Q: How does a binder hold on to a surface where oily side chains lie among charged and polar groups? Burying the first kind is favorable, but burying the second strips away water that something must replace. The target here is UPF0270 protein PA3463, and the design is a 79-residue minibinder.

Target sequence: MLIPHDLLEADTLNNLLEDFVTREGTDNGDETPLDVRVERARHALRRGEAVILFDPESQQCQLMLRSEVPAELLRD

Starting binder: QKPKEAIRLATLLGQLIAAFKVHQRAAKRLKKQLKANAGSSKKLVKRLRREHKKANLQVDLTTIIQGIFIKAMIANAMQ

This is the structural model for those sequences.
């Protein structure tokens, strides 16, 4: 299920973006500041290149790249 | 077609409520663990803070999604 990002409070959205950029496992050798990585992810979300999903099996709401989402989940 | 979609939405709402309860319980447990481990190693405290923050994030997200579903169901009932 897709969640419109503009319905989230600013603090909630920022926390989700921070969780995403620290979870990717790419921050080990990447010395890019956290704020820059968060802003990059925020831009991807605004452009529709990333989406927010609820997955019933994992019971998690998470940010995902749109290219990685099964087409059936993008319908709602 | 539409009845199948309504059943899917109702099922998903139940799953959202279950997820909310799981995350709320986890957040309360992690808050207690943080207080109990306040003098522990910096590595452990940092990990517990991160896990507590993740649990609260999930509580917030599942709450928002429930509100979206409730609003959509009310709108459908009014038509």
């Amino acid at each position: 299920m897709l969640i419109p990002h503009d319905l989230l409070e600013a603090d909630t959205l920022n926390n989700l973006l921070e969780d995403f950029v620290t979870r990717e496992g790419t921050d080990n050798g990447d010395e890019t500041p956290l704020d820059v990585r968060v802003e990059r992810a925020r831009h991807a979300l605004r452009r529709g290149e990333a989406v927010i999903l609820f997955d019933p099996e994992s019971q998690q709401c998470q940010l995902m790249l749109r290219s990685e989402v099964p087409a059936e989940l993008l319908r709602d | 077609q539409k009845p199948k979609e309504a059943i899917r939405l109702a099922t998903l709402l139940g799953q959202l409520i279950a997820a909310f309860k799981v995350h709320q319980r986890a957040a309360k447990r992690l808050k207690k663990q943080l207080k109990a481990n306040a003098g522990s190693s910096k590595k452990l405290v940092k990990r517990l803070r991160r896990e507590h923050k993740k649990a609260n994030l999930q509580v917030d997200l599942t709450t928002i999604i429930q509100g979206i579903f409730i609003k959509a169901m009310i709108a459908n009932a009014m038509q």

A: At the start, the binder's helix 1 lies against target M1, F54, P56 and Q59. Helix 2 runs along the target's N-terminal region and meets a strand at Q60 and C61. All structures and binding effects here are computed estimates, untested by experiment. Each round is compared with the working design, the best so far.

Q: What do L16T and I65W do to the binder's recognition of the target?

A: Predicted recognition suffers. On helix 1, T16 still meets target F54. On helix 2, W65 keeps the isoleucine's contacts with target M1, I3 and C61 and adds L2, L53 and F54, but binder L61 loses target L16. The bulky ring may disturb nearby packing, though the threonine could also be responsible.

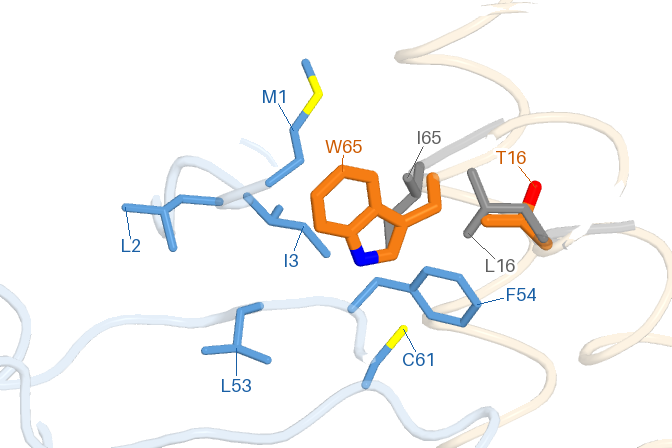
I65W and L16T near target M1, I3, F54 and C61, with old side chains gray, new ones orange and target residues blue. These views use one predicted model apiece and draw its polar contacts as dashes; only those that persist from model to model count as bonds in the text.

Q: In which direction does K54Q shift affinity?

A: Neither; predicted affinity is about unchanged. The lysine on helix 2 only grazes target D19, and glutamine merely brushes D19 and R23. Elsewhere, binder L16 gains target M1, while binder I64 loses target L8.

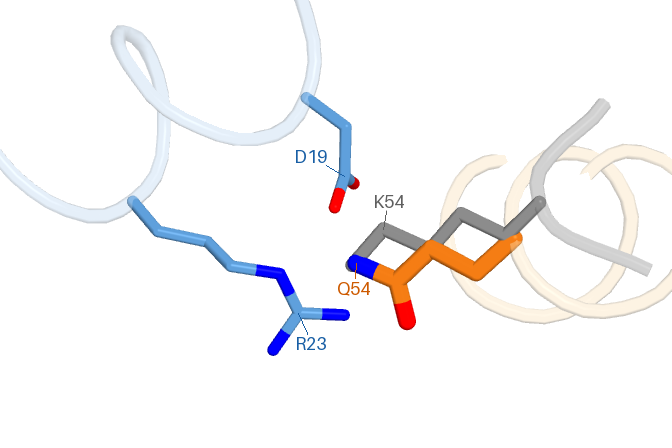
K54Q beside target D19 and R23.

Q: Do A18N and L57S make the binder less effective?

A: Yes, far less effective in the predictions. Position 18 on helix 1 hardly reaches target Q59 either way. On helix 2, L57 rests against target N15, L16 and D19, whereas serine offers only a hydrogen bond to N15. Lost packing is the likelier cause, although the substitutions come together.

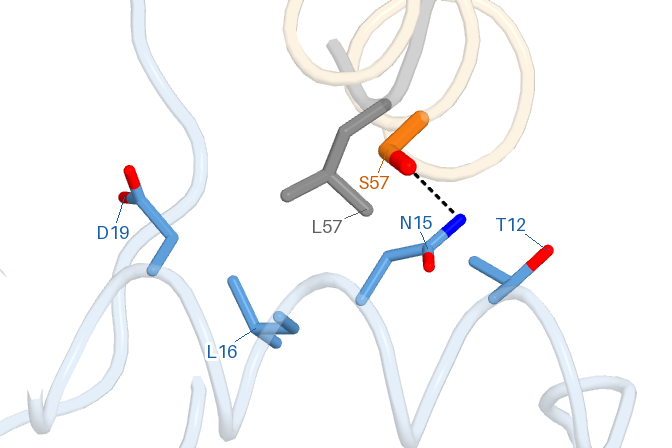
L57S with target T12, N15, L16 and D19.

Q: Suppose L61G and F69H are present. Is this a poorer binder?

A: Yes, it is predicted to be much poorer. Both sit on helix 2, where L61 nestles among target L8, T12, L16 and C61, and F69 covers target M1. The variant has no reliable bound arrangement, so its contacts are unknown. Glycine removes the side chain and tends to loosen helices, either of which could matter.

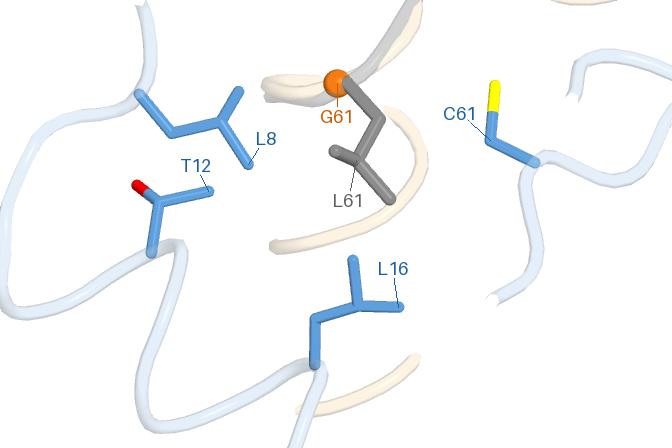
L61G overlaid on the earlier design's pose, with target L8, T12, L16 and C61.

Q: Can you help me understand how L16Y and H23F affect recognition?

A: Modeled recognition suffers greatly. On helix 1, L16 touches target F54, and H23 hydrogen-bonds to the backbone of target Q59. Phenylalanine cannot make that bond, and tyrosine may be too large, but these are inferences, since the variant cannot be placed with confidence.

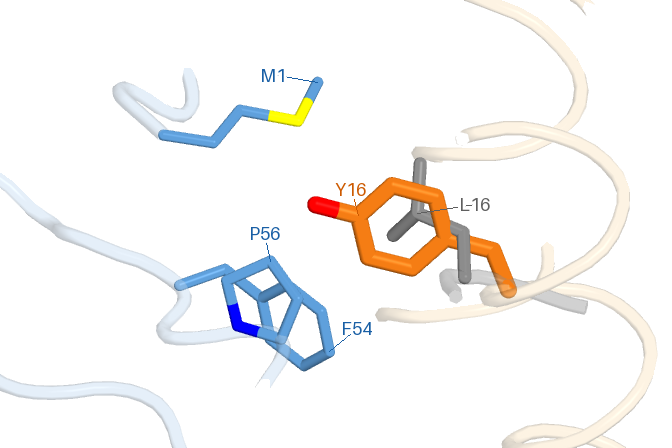
L16Y near target M1, F54 and P56.

Q: Which way should I65V move affinity?

A: Neither way; it is expected to stay about level. Valine keeps target I3 but gives up M1 and C61, while binder Q58 gains a hydrogen bond to target Q60. The isoleucine's extra reach seems dispensable.

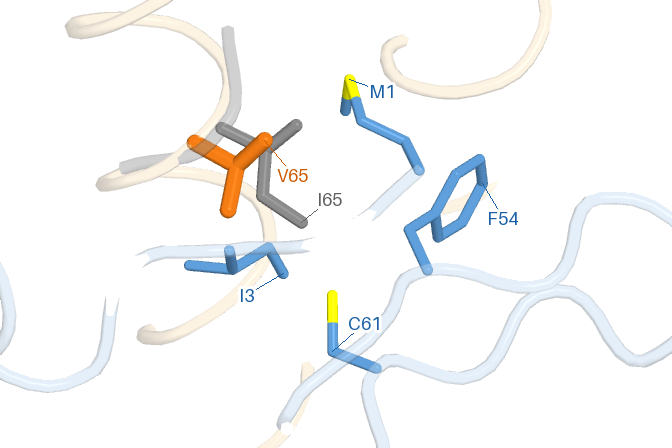
I65V among target M1, I3, F54 and C61.

Q: Is the binder less effective with A18S and K53G?

A: Yes, predicted binding is weaker. S18 turns a faint contact with target Q59 into a hydrogen bond, and binder Q58 gains one to target Q60. On helix 2, however, G53 loses the lysine's salt bridge to target E18. That loss, a more flexible helix or the serine itself could account for the result.

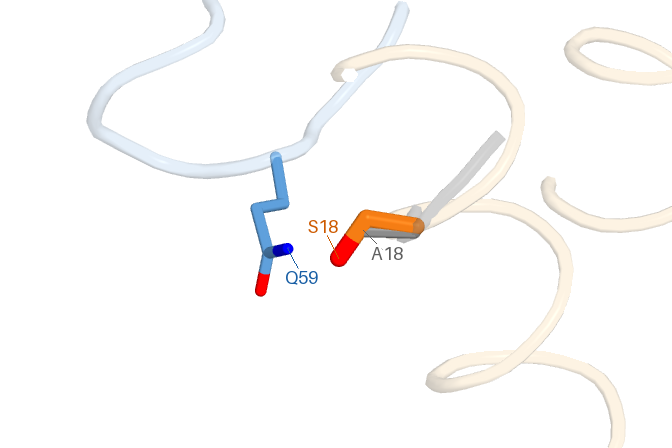
A18S beside target Q59.

Q: Would A19T with Q58L give a poorer binder?

A: Yes, a far poorer one, as modeled. A19 on helix 1 sits against target F54 and Q59. Q58 on helix 2 lies along target Q60 and C61, hydrogen-bonding to the C61 backbone. The variant's placement is uncertain, but leucine cannot supply that bond, and threonine may crowd the alanine's space.

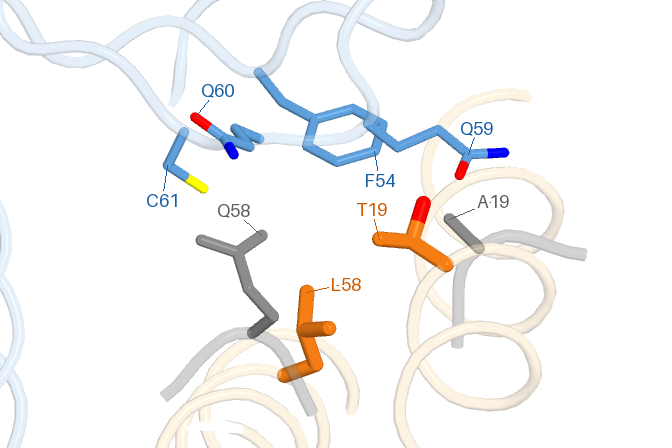
A19T and Q58L with target F54, Q59, Q60 and C61.

Q: How does recognition respond to L57G and I65M?

A: It falls sharply in the predictions. No trustworthy complex shows whether methionine keeps the isoleucine's hold on target M1, I3 and C61. Glycine has nothing to lay against target N15, L16 and D19, which, like the serine round, suggests that position 57 needs some nonpolar bulk.

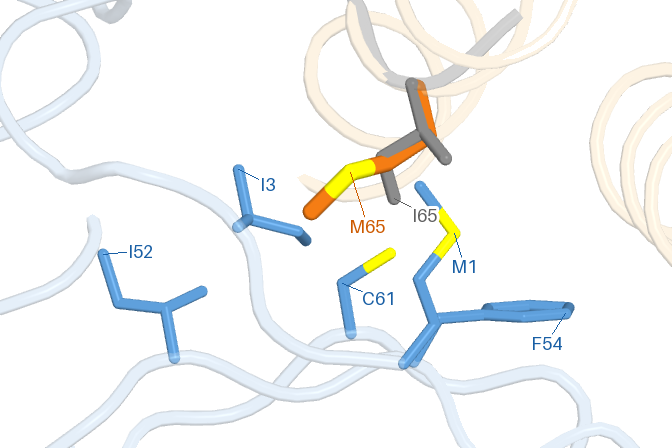
I65M overlaid on the earlier design's pose, with target M1, I3, I52, F54 and C61.

Q: Where does affinity go with L57Q and L61M?

A: Downward; a large drop is predicted. Both leucines normally meet target L16, and the variant yields no dependable contacts to compare. A polar amide and a flexible methionine may suit that patch poorly, but their effects cannot be separated.

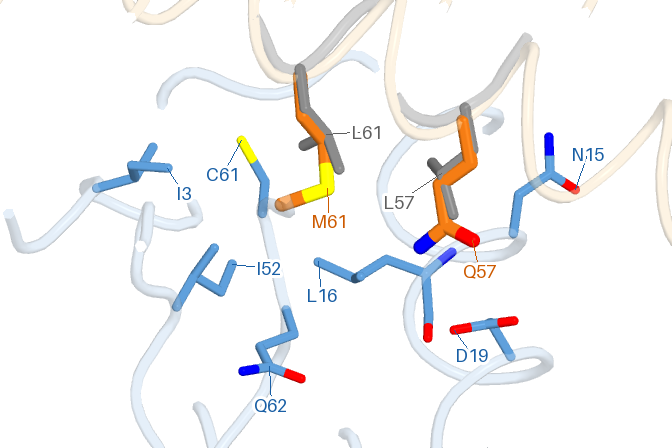
L61M and L57Q overlaid on the earlier design's pose, near target N15, L16, D19 and C61.

Q: Do L12W and I65A render the binder less effective?

A: No, more effective by prediction, and this replaces the start as the working design. On helix 1, L12 touches only target M1, while tryptophan spreads across M1, F54 and P56. A65 retains target I3 and loses M1 and C61. A larger side chain and a smaller one may complement each other around target M1, but neither earns the credit alone.

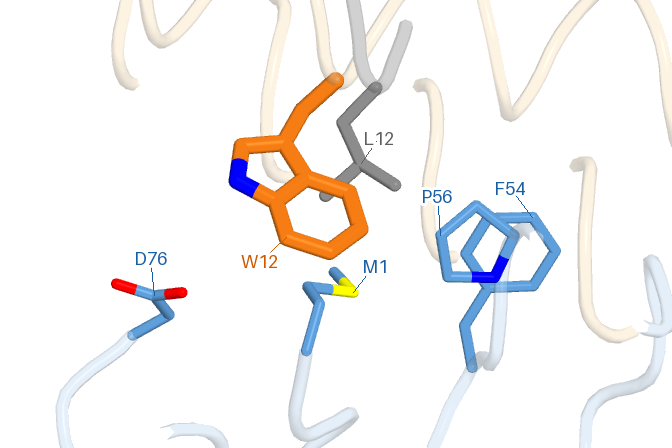
L12W with target M1, F54, P56 and D76.

Q: Suppose Q58M and L61I are added. Does binding get poorer?

A: Yes, computed binding is far poorer. Methionine cannot reproduce the glutamine's hydrogen bond to the target C61 backbone. Isoleucine branches closer to the main chain than leucine and may fit less well among target L8, L16 and C61. Both ideas are tentative, as no convincing bound structure emerges.

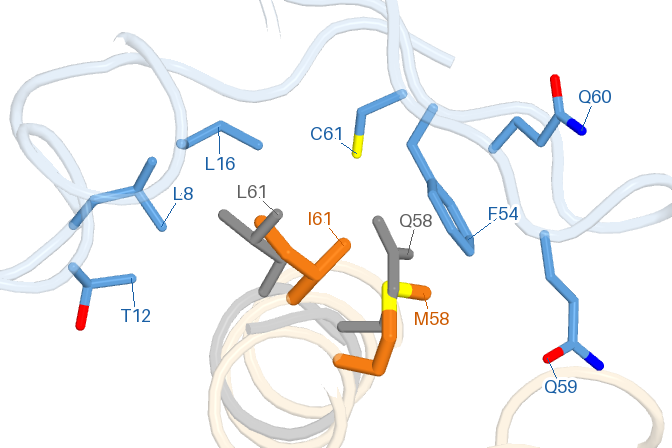
L61I and Q58M near target L8, L16, Q60 and C61.

Q: What is the effect of I64Q on recognition?

A: Predicted recognition improves, and Q64 joins the working design. The isoleucine on helix 2 touches only target L8. Glutamine keeps that contact, extends to target E9 and T12, and hydrogen-bonds to both, including the E9 backbone. Its amide probably suits this polar edge better. Binder I68 also gains target P4, and the improvement comes despite binder K53 losing its salt bridge to target E18.

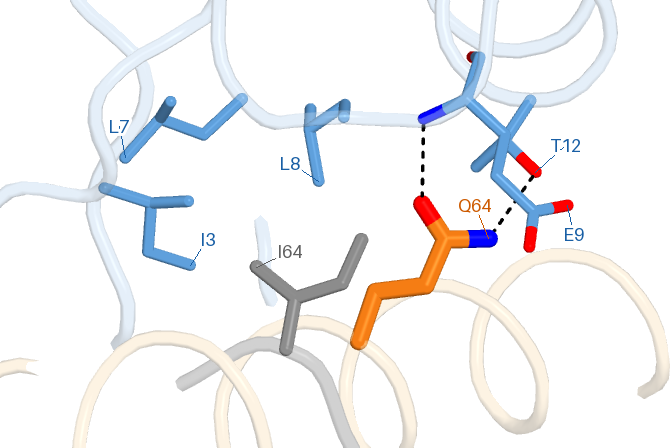
I64Q with target L8, E9 and T12.

Q: Does D60L send affinity up or down?

A: Neither; the estimate hardly moves. Aspartate and leucine at this helix 2 position both just skim target T12, so the added hydrocarbon apparently finds little to cover. D60 stays.

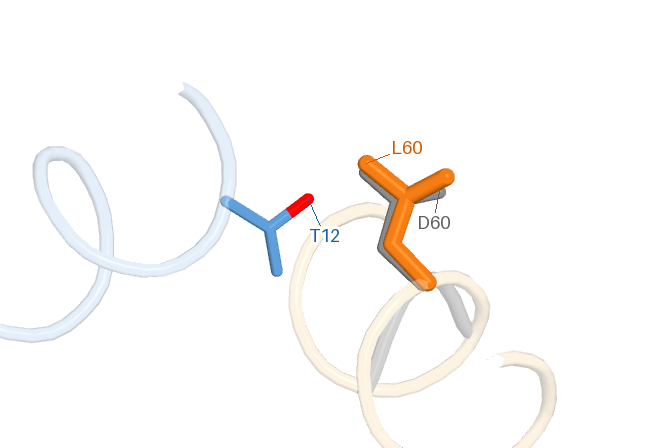
D60L beside target T12.

Q: Does K54A cost the binder any effectiveness?

A: No, it is modeled as about equally effective. A marginal contact with target D19 gives way to an equally marginal one with R23. As the glutamine round suggests, this lysine seems to contribute little.

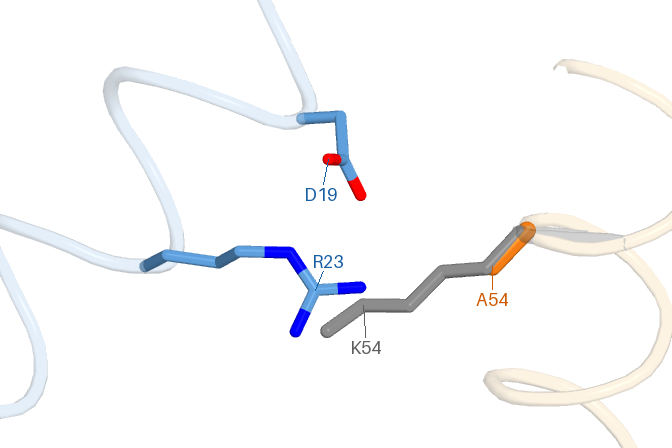
K54A near target D19 and R23.

Q: With K54R and F69V, would the binder be poorer?

A: No, it is predicted to be better, and both substitutions carry forward. Where lysine scarcely reaches target D19, arginine forms a salt bridge, and it also leans on target R23 despite their like charges. V69 keeps the phenylalanine's contact with target M1. Binder W12 gains target D76, and binder I68 loses target P4. The salt bridge is a plausible cause, but valine may contribute.

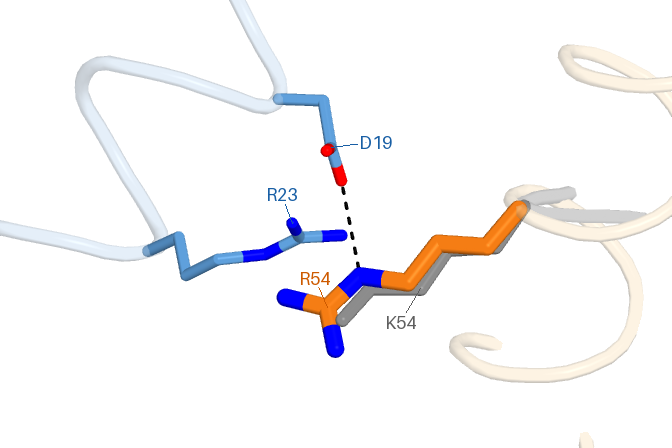
K54R with target D19 and R23.

Q: How well is the target recognized with K53R and L57V?

A: Predicted recognition looks essentially the same, so the working design stands. K53 now only brushes target E18, and arginine finds no lasting partner. V57 loses target D19 but keeps N15 and L16, suggesting that a smaller nonpolar side chain can suffice.

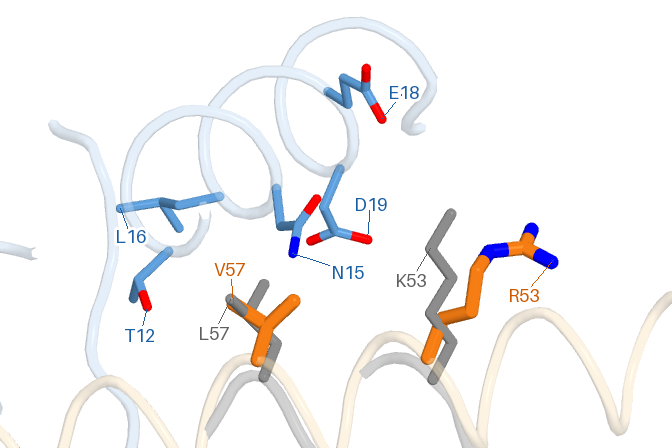
L57V and K53R near target N15, L16, E18 and D19.

Q: What shift in affinity do you expect from W12L and N56V?

A: Little either way is expected, and neither is kept. W12 at this stage touches target M1 and D76, while leucine touches M1 and F54. Binder A65 and I68 both gain target M1, perhaps compensating. Position 56 on helix 2 has no stable target contact in either form. Tryptophan therefore seems unnecessary in this setting.

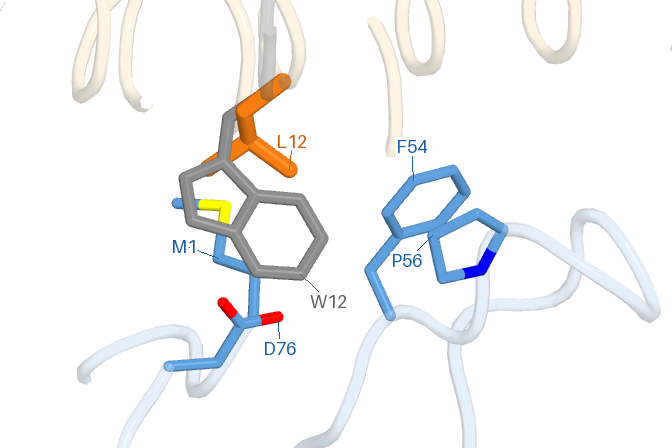
W12L with target M1, F54, P56 and D76.

Q: Which design stands highest overall?

A: The one carrying L12W, K54R, I64Q, I65A and F69V. It is predicted to bind far better than the start, with a confidently modeled interface.

Its sequence: QKPKEAIRLATWLGQLIAAFKVHQRAAKRLKKQLKANAGSSKKLVKRLRREHKRANLQVDLTTQAQGIVIKAMIANAMQ

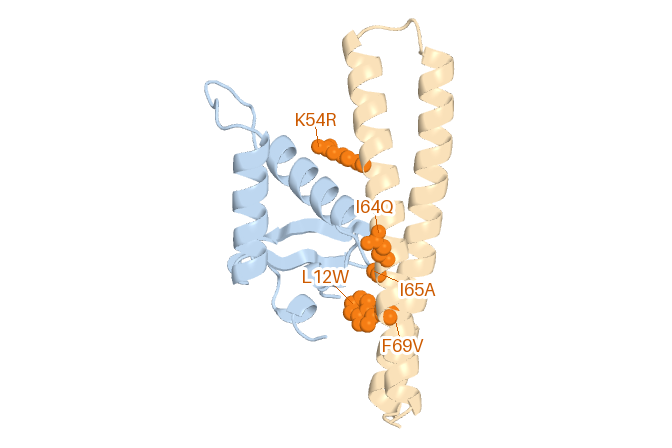
The whole final complex, with the target pale blue, the binder pale orange and side chains that differ from the start as orange spheres.

Q: So what does this target want from a binder?

A: The predictions favor a nonpolar center with well-placed polar partners around it. On helix 2, that means leucine at 61 against target L8, T12, L16 and C61, and leucine or valine at 57 against target N15 and L16. Glutamine at 58 bonds to the target C61 backbone, and glutamine at 64 to target E9 and T12, the only gain traced to a single substitution. Arginine at 54 may help by reaching target D19.

On helix 1, the favored designs keep L16 and A19 against target F54, and H23 bonded to the target Q59 backbone. Around target M1 and I3 there is more freedom: leucine or tryptophan serves at 12, and small nonpolar residues suffice at 65 and 69.

The predictions disfavor designs with glycine along helix 2, polar residues at 57, tryptophan at 65, or replacements at 16, 19, 23, 58 or 61. Those warnings all come from paired substitutions, so the blame on any one position remains an inference.